# Nanobody design against an excisionase-family DNA-binding protein

The target is an excisionase-family DNA-binding protein from Pseudonocardiaceae, possibly a single domain of it: MTSAGAGPDRPAPVFYNVAEAADLLRLDQSTLYRHLRSGRFPAVKIGGRYVVPRVVLERLITDVLAVGTCLDIADWAERSGFAGGAA

The starting binder is a nanobody (VHH): EVQLVESGGGLVQPGGSLRLSCAASGFTSDFSFMAWFRQAPGKEREGVSGISSSGSNKYYADSVKGRFTISSDNAKNTVYLQMNSLRPEDTAVYYCARIGLSLSSSGSARLLAYWGKGTLVTVSS

A model of the two together, with the target as the first chain:
């Protein structure tokens, strides 16, 4: 193994945990938790823990690119059917 | 540090083809969205095409749809833009970009872009 366990063939995760999602969003974890708890960020709650689906992040990027400026995440989640988050 | 290396630009006759490549390095995760932009003299930079790292989301500007094809080789961290049926109006500097997100504490999401240096495509007889 030539790297520290990482390689180009590693499957992309289906879900990101909060630490991973916060890093991808350039946001500290406590702020992301605040969005998750308030229902303002799309996520799935599994066993009492929040995870962020990869497909949510990919769609978000696509939609921000199409708009060309910025998006309010709560409004976007409502329009996209992701509103309400965890069950 | 993030680096993007574009190649494949050049001079081509109308109706010809070119294949642009963009090799990316220095990224710490395999989550990414790669895009091509172009800027013609005297015009604003415009989006041409984009692809998610999973390959499941692709974007094409209306002006290139059906003529240009974006693809990726994730093993090489490289995206390609196959440009067919080139026209003089396709003449521009083409920029590769890696697209990320930033989410503010107030909930505003906006793009972060890491730009390449660009590669010139000239379509003329």
């Amino acid at each position: 193994m030539t790297s520290a366990g990482a390689g180009p063939d590693r499957p992309a995760p289906v879900f990101y945990n909060v630490a991973e999602a916060a890093d991808l969003l350039r946001l500290d974890q406590s702020t992301l938790y605040r969005h998750l708890r308030s229902g303002r960020f799309p996520a799935v709650k599994i066993g009492g823990r929040y995870v962020v689906p990869r497909v949510v992040l990919e769609r978000l990027i696509t939609d921000v690119l199409a708009v060309g400026t910025c998006l309010d995440i709560a409004d976007w989640a409502e329009r996209s059917g992701f509103a309400g988050g965890a069950a | 540090e993030v680096q993007l290396v574009e190649s494949g630009g050049g001079l081509v006759q109308p109706g010809g083809s070119l294949r642009l490549s963009c090799a990316a390095s220095g990224f710490t995760s395999d989550f990414s969205f790669m895009a091509w932009f172009r800027q013609a003299p005297g015009k604003e930079r415009e989006g041409v095409s984009g692809i998610s790292s999973s390959g499941s989301n692709k974007y094409y500007a209306d002006s290139v749809k059906g003529r240009f094809t974006i693809s990726s080789d994730n093993a090489k961290n490289t995206v390609y833009l196959q440009m067919n049926s080139l026209r003089p109006e396709d003449t521009a500097v083409y920029y590769c970009a890696r697209i990320g997100l930033s989410l503010s504490s107030s909930g505003s999401a906006r793009l972060l872009a890491y730009w390449g240096k660009g590669t010139l495509v000239t379509v003329s007889s």

The site is a largely helical, hydrophobic surface around target Leu25, Ile61 and Leu65, bordered by His35, Glu58 and a short strand at Cys70–Asp72. Numbering is sequential along each chain and follows no antibody scheme. Every structure and binding outcome here comes from computation, with no experimental measurement behind it. Each round mutates the best design so far and is compared with it.

## Round 1: S52R

S52R, in CDR2, is predicted to be damaging. Binder Ser52 rests against target Glu58, where arginine might seem a natural salt-bridge partner. The variant has no reliable pose, though, and the long side chain may simply not fit.

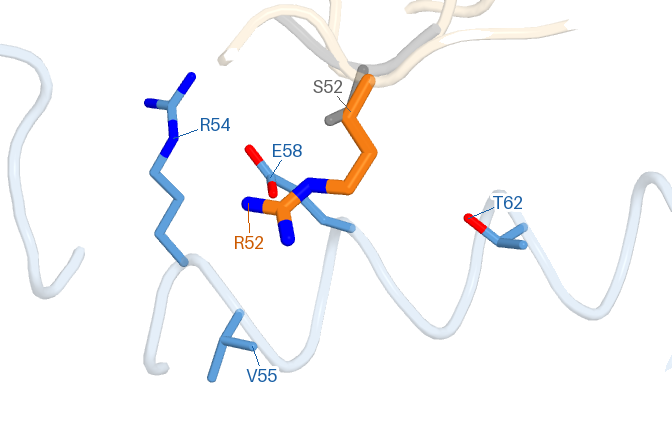
S52R laid onto the earlier pose near target Arg54, Val55, Glu58 and Thr62, with the old side chain gray, the new one orange and target residues blue. In every panel, a dashed line is a polar contact in that particular model; the discussion ignores those that don't recur across predictions.

## Round 2: F33Y and S102Y

F33Y in CDR1 and S102Y in CDR3 together come out behind in the prediction. Binder Phe33 lies on target Ile61 and Leu65, while Ser102 only grazes target Leu25. The variant cannot be placed with confidence, and either a hydroxyl on that hydrophobic patch or the bulk at 102 could be responsible.

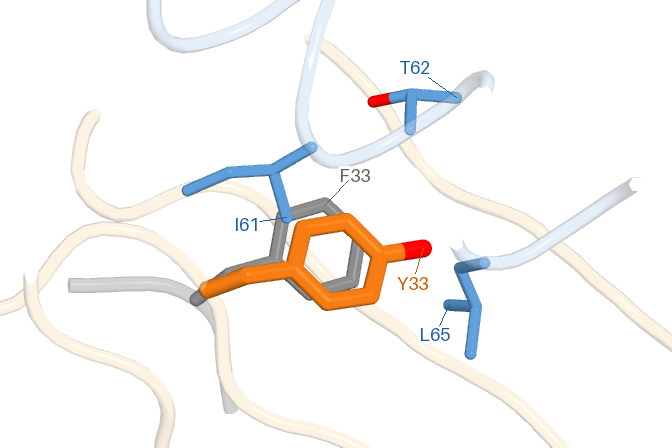
F33Y overlaid on the earlier pose, with target Ile61, Thr62 and Leu65.

## Round 3: D30I

Computed binding goes down with D30I. Binder Asp30, in CDR1, only brushes target Arg10, Ala12 and Pro13. Its charge may matter near the arginine, but such light contacts and an uncertain new pose leave the loss unexplained.

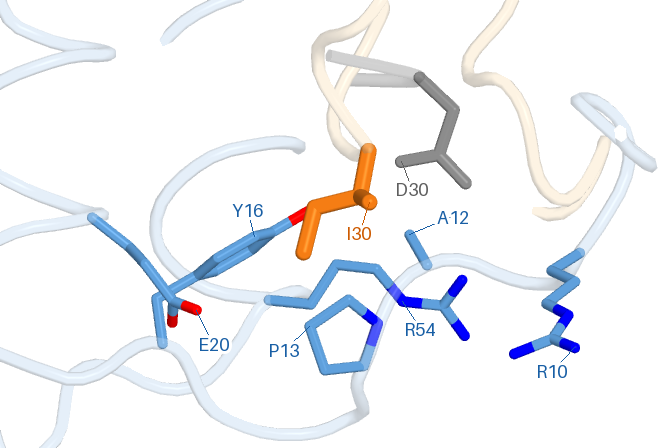
D30I with target Arg10, Ala12, Pro13 and Tyr16.

## Round 4: G107H

G107H is predicted to destabilize the complex. Binder Gly107, in CDR3, forms a backbone-to-backbone hydrogen bond with target Ile73, and no clear binding mode emerges with histidine. Glycine allows close approaches and backbone angles that a side chain may prevent.

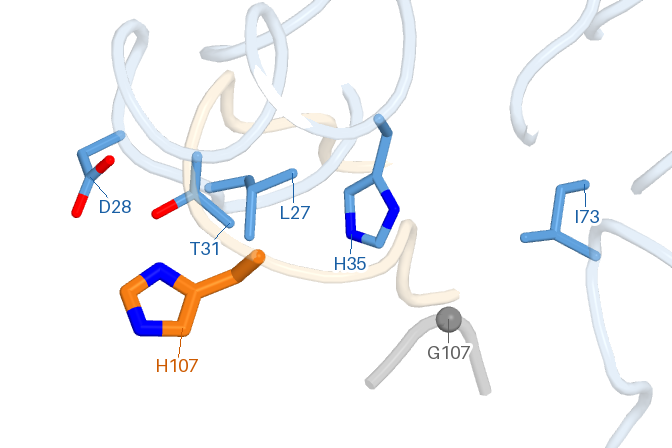
G107H superimposed on the earlier pose, near target Thr31, His35 and Ile73.

## Round 5: L111A

L111A is predicted to be harmful. Binder Leu111, in CDR3, covers target Val64 and Leu65. Alanine is probably too short to bury them, although the model offers no dependable pose to confirm this.

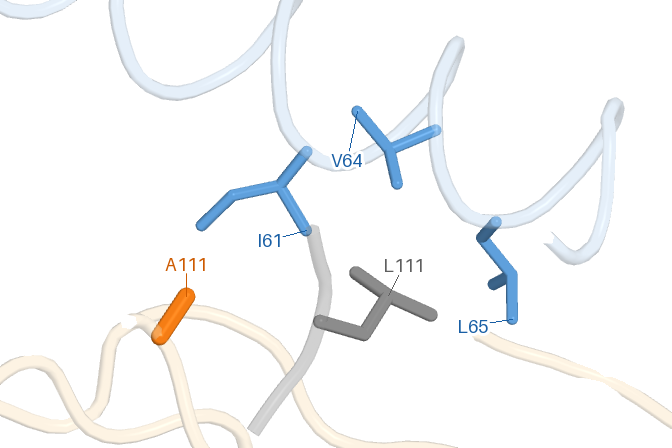
L111A set onto the earlier pose, with target Ile61, Val64 and Leu65.

## Round 6: I99Y and L103E

With I99Y and L103E, both in CDR3, computed binding goes down. Binder Ile99 touches target Ile61. Binder Leu103 nestles among target Leu25, Leu27, Phe41 and Ile73, with a main-chain hydrogen bond to Leu25. Burying a carboxylate there should be costly, but tyrosine could also crowd position 99, and the unresolved pose cannot separate the two.

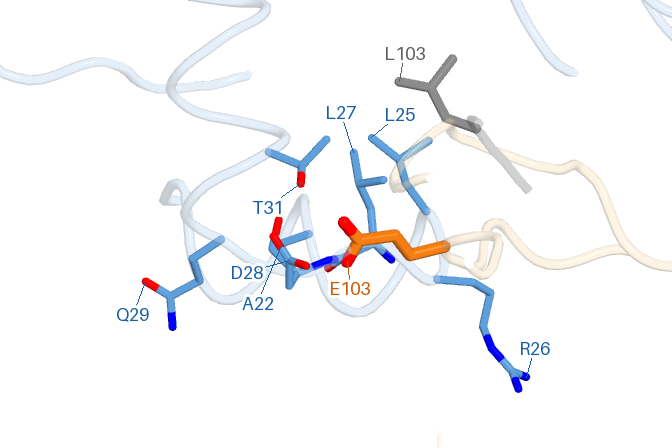
L103E laid onto the earlier pose, near target Leu25, Arg26, Leu27 and Thr31.

## Round 7: L103R

L103R comes out behind in the prediction. The binder gives up the same leucine, this time as its only change, and again finds no convincing placement. The pocket formed by target Leu25, Leu27, Phe41 and Ile73 appears to prefer an uncharged, hydrophobic occupant.

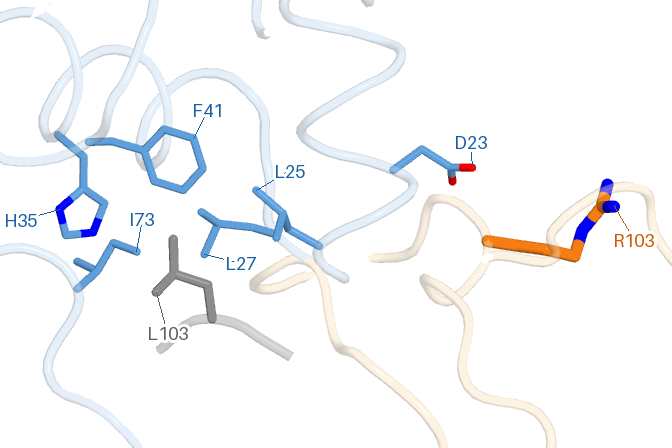
L103R overlaid on the earlier pose, with target Leu25, Leu27, Phe41 and Ile73.

## Round 8: S29M

S29M, in CDR1, is predicted to be damaging. Binder Ser29 is only just within reach of target Leu24, so methionine could in principle add hydrophobic contact. Instead the pose becomes uncertain, for reasons the contacts do not reveal.

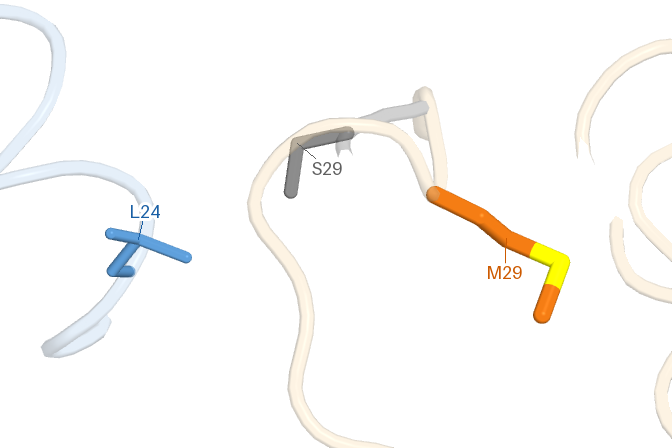
S29M beside target Leu24.

## Round 9: A109V

A109V is predicted to stabilize the complex. Binder Ala109, in CDR3, already shares a backbone hydrogen bond with target Leu71. Valine keeps that bond and adds side-chain packing against target Leu71 and Ile73. Its branched shape suits strand-like backbones and plausibly fills space that alanine leaves empty. A109V is carried forward.

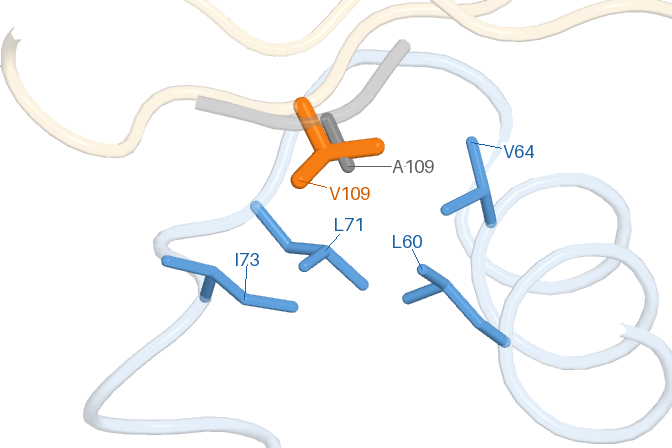
A109V with target Leu60, Val64, Leu71 and Ile73.

## Round 10: L101F

Computed binding goes down sharply with L101F. Binder Leu101, in CDR3, sits among target Leu25, Leu60, Ile61 and Val64, and the phenylalanine variant has no trustworthy pose. Both side chains are hydrophobic, so the size and rigidity of the ring are the likely problem.

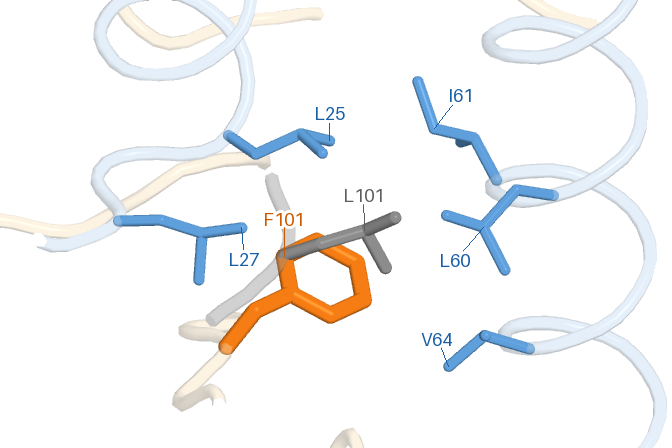
L101F with target Leu25, Leu60, Ile61 and Val64.

## Round 11: L101Y

L101Y is predicted to be very harmful. It replaces the binder leucine in that same aliphatic hollow, and the model cannot settle on a complex. Since phenylalanine also fares badly, the ring is a better suspect than the hydroxyl.

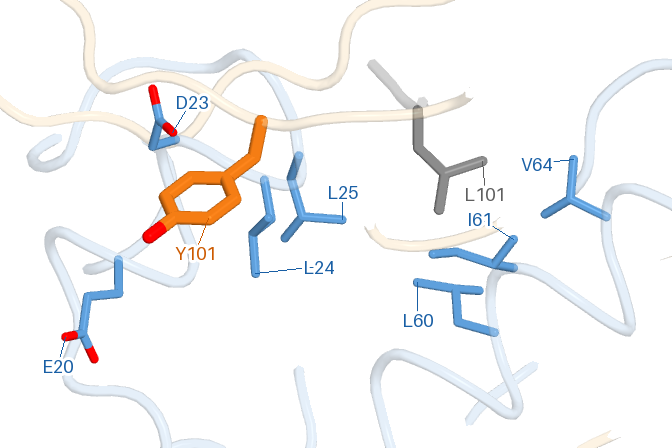
L101Y superimposed on the earlier pose, with target Leu25, Leu60, Ile61 and Val64.

## Round 12: S105H

S105H is predicted to be tolerated, leaving computed binding about level. In the best design so far, CDR3 Ser105 only skims target Thr31 and His35. Histidine packs against and hydrogen-bonds to Thr31, and makes backbone hydrogen bonds with target Arg34 and His35. These bonds may merely replace ones to water. The mutation is not kept.

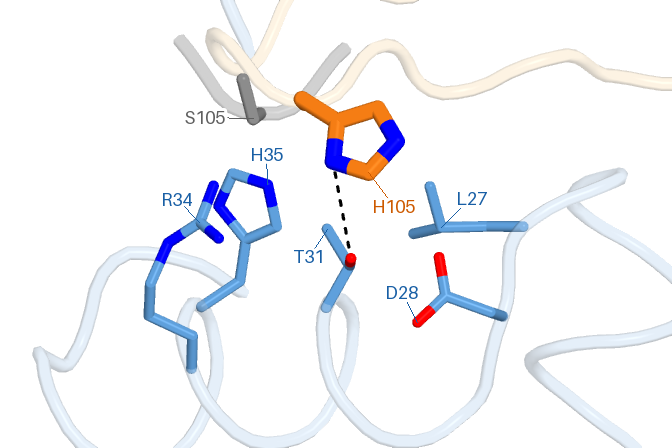
S105H with target Thr31, Arg34 and His35.

## Round 13: L101F and S106Y

L101F paired with S106Y is predicted to destabilize the complex. The binder again loses its leucine against target Leu25, Leu60, Ile61 and Val64, while CDR3 Ser106 has only glancing contact with target His35 and Asp72. The predicted loss is smaller than for L101F alone, but neither variant has a credible pose, so this is weak evidence for tyrosine at 106.

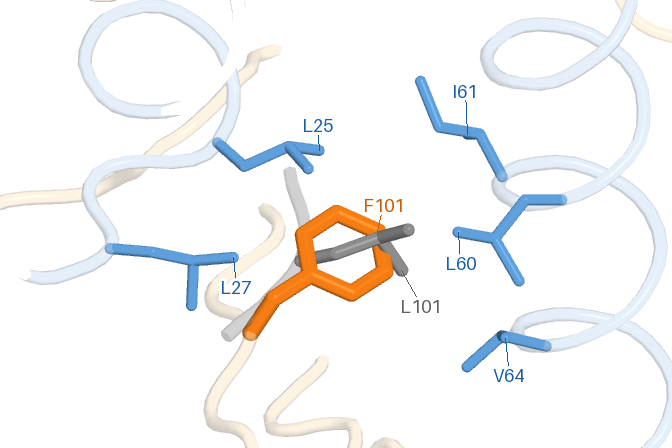
L101F shown among target Leu25, Leu27, Leu60, Ile61 and Val64.

## Round 14: A35W

A35W comes out behind in the prediction. Binder Ala35, in CDR1, has no consistent contact with the target. Tryptophan reaches target Ile61 and Leu65, but the nanobody adopts a different pose. The large ring may gain its contacts by displacing a better arrangement.

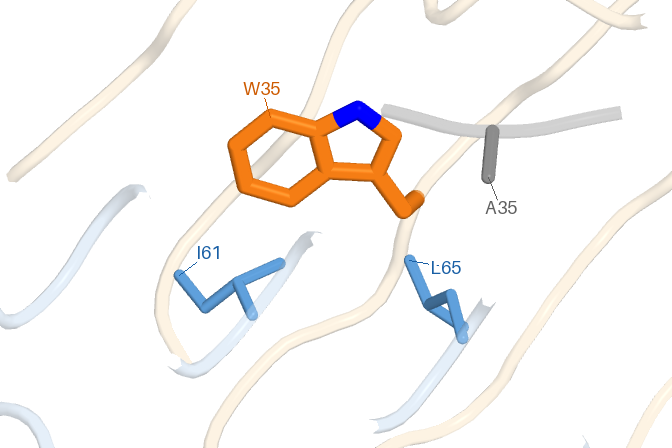
A35W with target Ile61 and Leu65.

## Round 15: N57F and I99L

N57F and I99L together are predicted to be strongly advantageous. In CDR2, binder Asn57 touches and hydrogen-bonds to target Glu58. Phenylalanine gives up the bond and spreads across target Val55, Glu58 and Arg59, probably using the nonpolar stems of the charged residues. In CDR3, Leu99 keeps the contact that isoleucine makes with target Ile61 and also reaches Leu65. Broader packing may explain the gain, but neither mutation is tested alone. Both are carried forward.

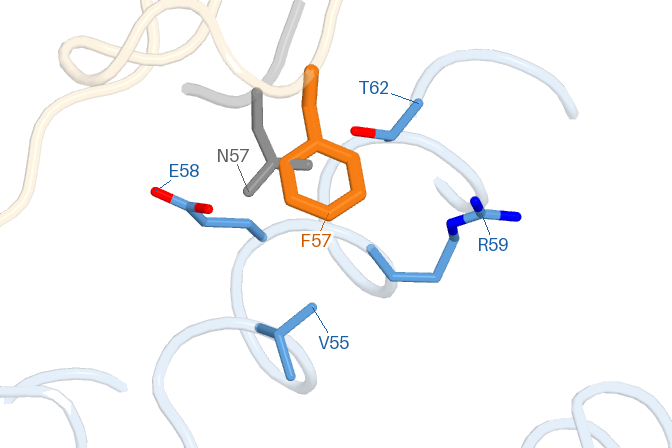
N57F with target Val55, Glu58, Arg59 and Thr62.

## Round 16: S102R

S102R is predicted to be severely damaging. Binder Ser102 lightly touches target Leu25 and Arg26, and with arginine the pose is undefined. Repulsion from Arg26 is possible, as is crowding between binder Leu101 and Leu103. Crowding would also fit round 2, although tyrosine there comes with a second mutation.

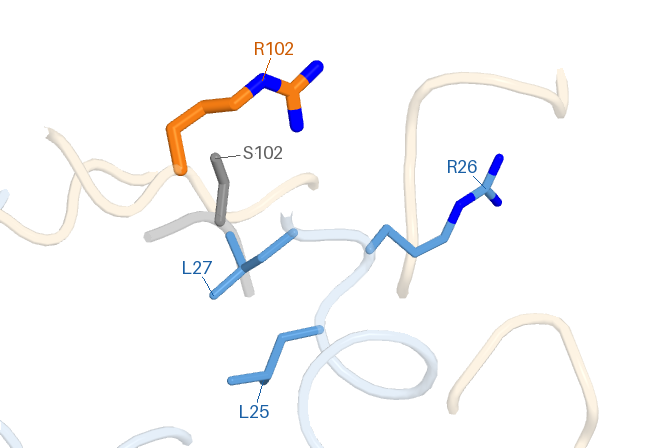
S102R with target Leu25, Arg26 and Leu27.

## Round 17: S32N

Computed binding goes up with S32N. Neither serine nor asparagine at this CDR1 position contacts the target consistently. Elsewhere, binder Ser53 and Ser54 lose their hydrogen bonds to target Arg54 and Glu58, respectively, and binder Ser105 loses a backbone hydrogen bond to target His35. The contacts do not explain the gain, which may come from the shape of the loop. S32N is carried forward.

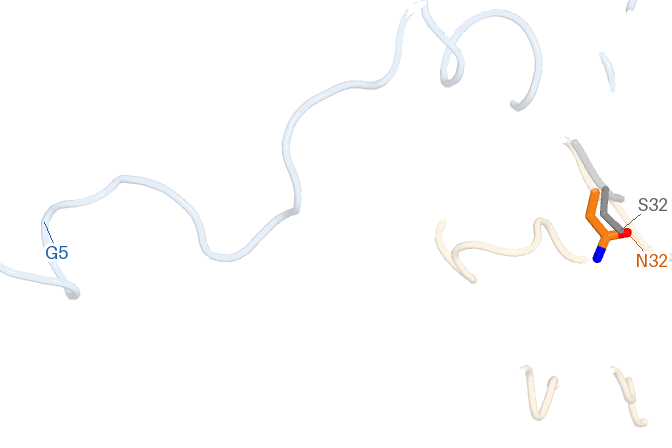
S32N with target Gly5.

## Round 18: G107L

G107L is predicted to destabilize the complex substantially. Binder Gly107 still pairs with the backbone of target Ile73, whereas the leucine variant cannot be positioned reliably. With both polar histidine and nonpolar leucine unfavorable, the position seems to need glycine's small size or flexibility.

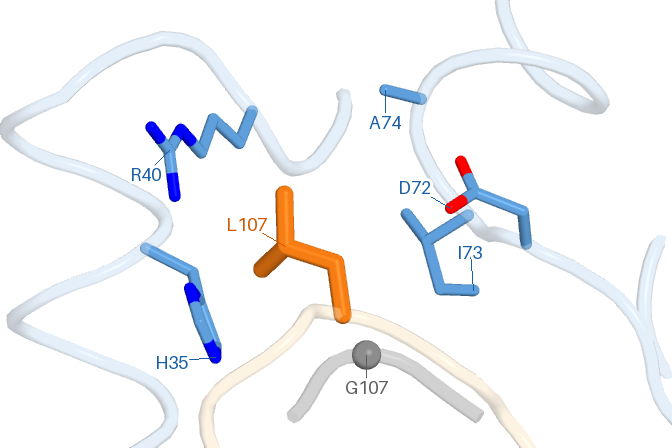
G107L with target His35, Asp72, Ile73 and Ala74.

## Round 19: L99Q

L99Q comes out far behind in the prediction. Binder Leu99 lies against target Ile61 and Leu65, and glutamine yields no well-defined complex. The two are similar in size, so the probable cost is placing an amide against side chains that cannot hydrogen-bond to it.

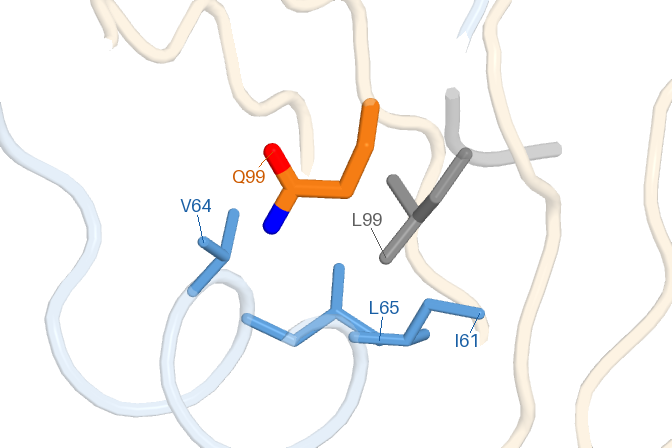
L99Q with target Ile61, Val64 and Leu65.

## The resulting design

The best design overall is that of round 17, carrying S32N, N57F, I99L and A109V: EVQLVESGGGLVQPGGSLRLSCAASGFTSDFNFMAWFRQAPGKEREGVSGISSSGSFKYYADSVKGRFTISSDNAKNTVYLQMNSLRPEDTAVYYCARLGLSLSSSGSVRLLAYWGKGTLVTVSS

Its predicted binding is far better than that of the starting nanobody, though confidence in the modelled interface is only moderate.

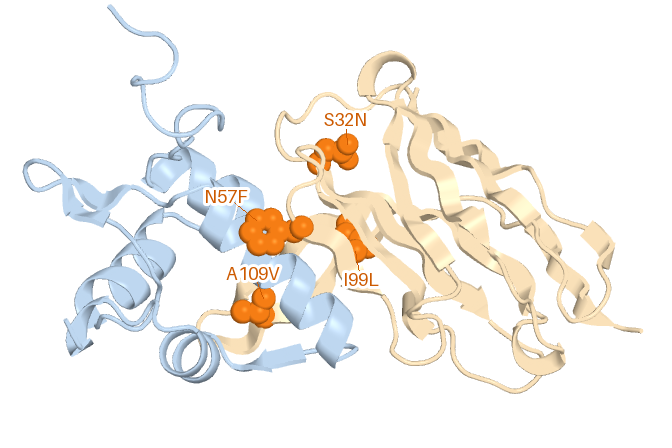
The whole final complex, with the target pale blue, the binder pale orange and side chains that differ from the start as orange spheres.

## What this target wants from a binder

The predictions favor close-fitting aliphatic side chains in CDR3. Binder Leu99 and Leu111 cover target Ile61 and Leu65, Leu101 fits among target Leu25, Leu60 and Ile61, and Leu103 fills the pocket at target Leu25, Leu27, Phe41 and Ile73. Backbone hydrogen bonds from binder Leu103, Gly107 and Val109 to target Leu25, Ile73 and Leu71 hold the loop in place, with glycine preferred at 107 and valine over alanine at 109.

Aromatic side chains suit other positions in the model. Binder Phe31 and Phe33 flank target Ile61, framework Phe37 and CDR2 Tyr59 meet target Leu65, and Phe57 lies over target Val55, Glu58 and Arg59, although its benefit is seen only together with Leu99. Asparagine is favored at binder position 32 for no evident reason.

The predictions argue against rings at binder position 101, charge at 103, a polar residue at 99, truncation at 111, and bulk at 35, 52, 102 or 107. They also favor leaving Ser29 and Asp30 alone. Well-fitted hydrophobic packing appears to count for more on this surface than extra hydrogen bonds.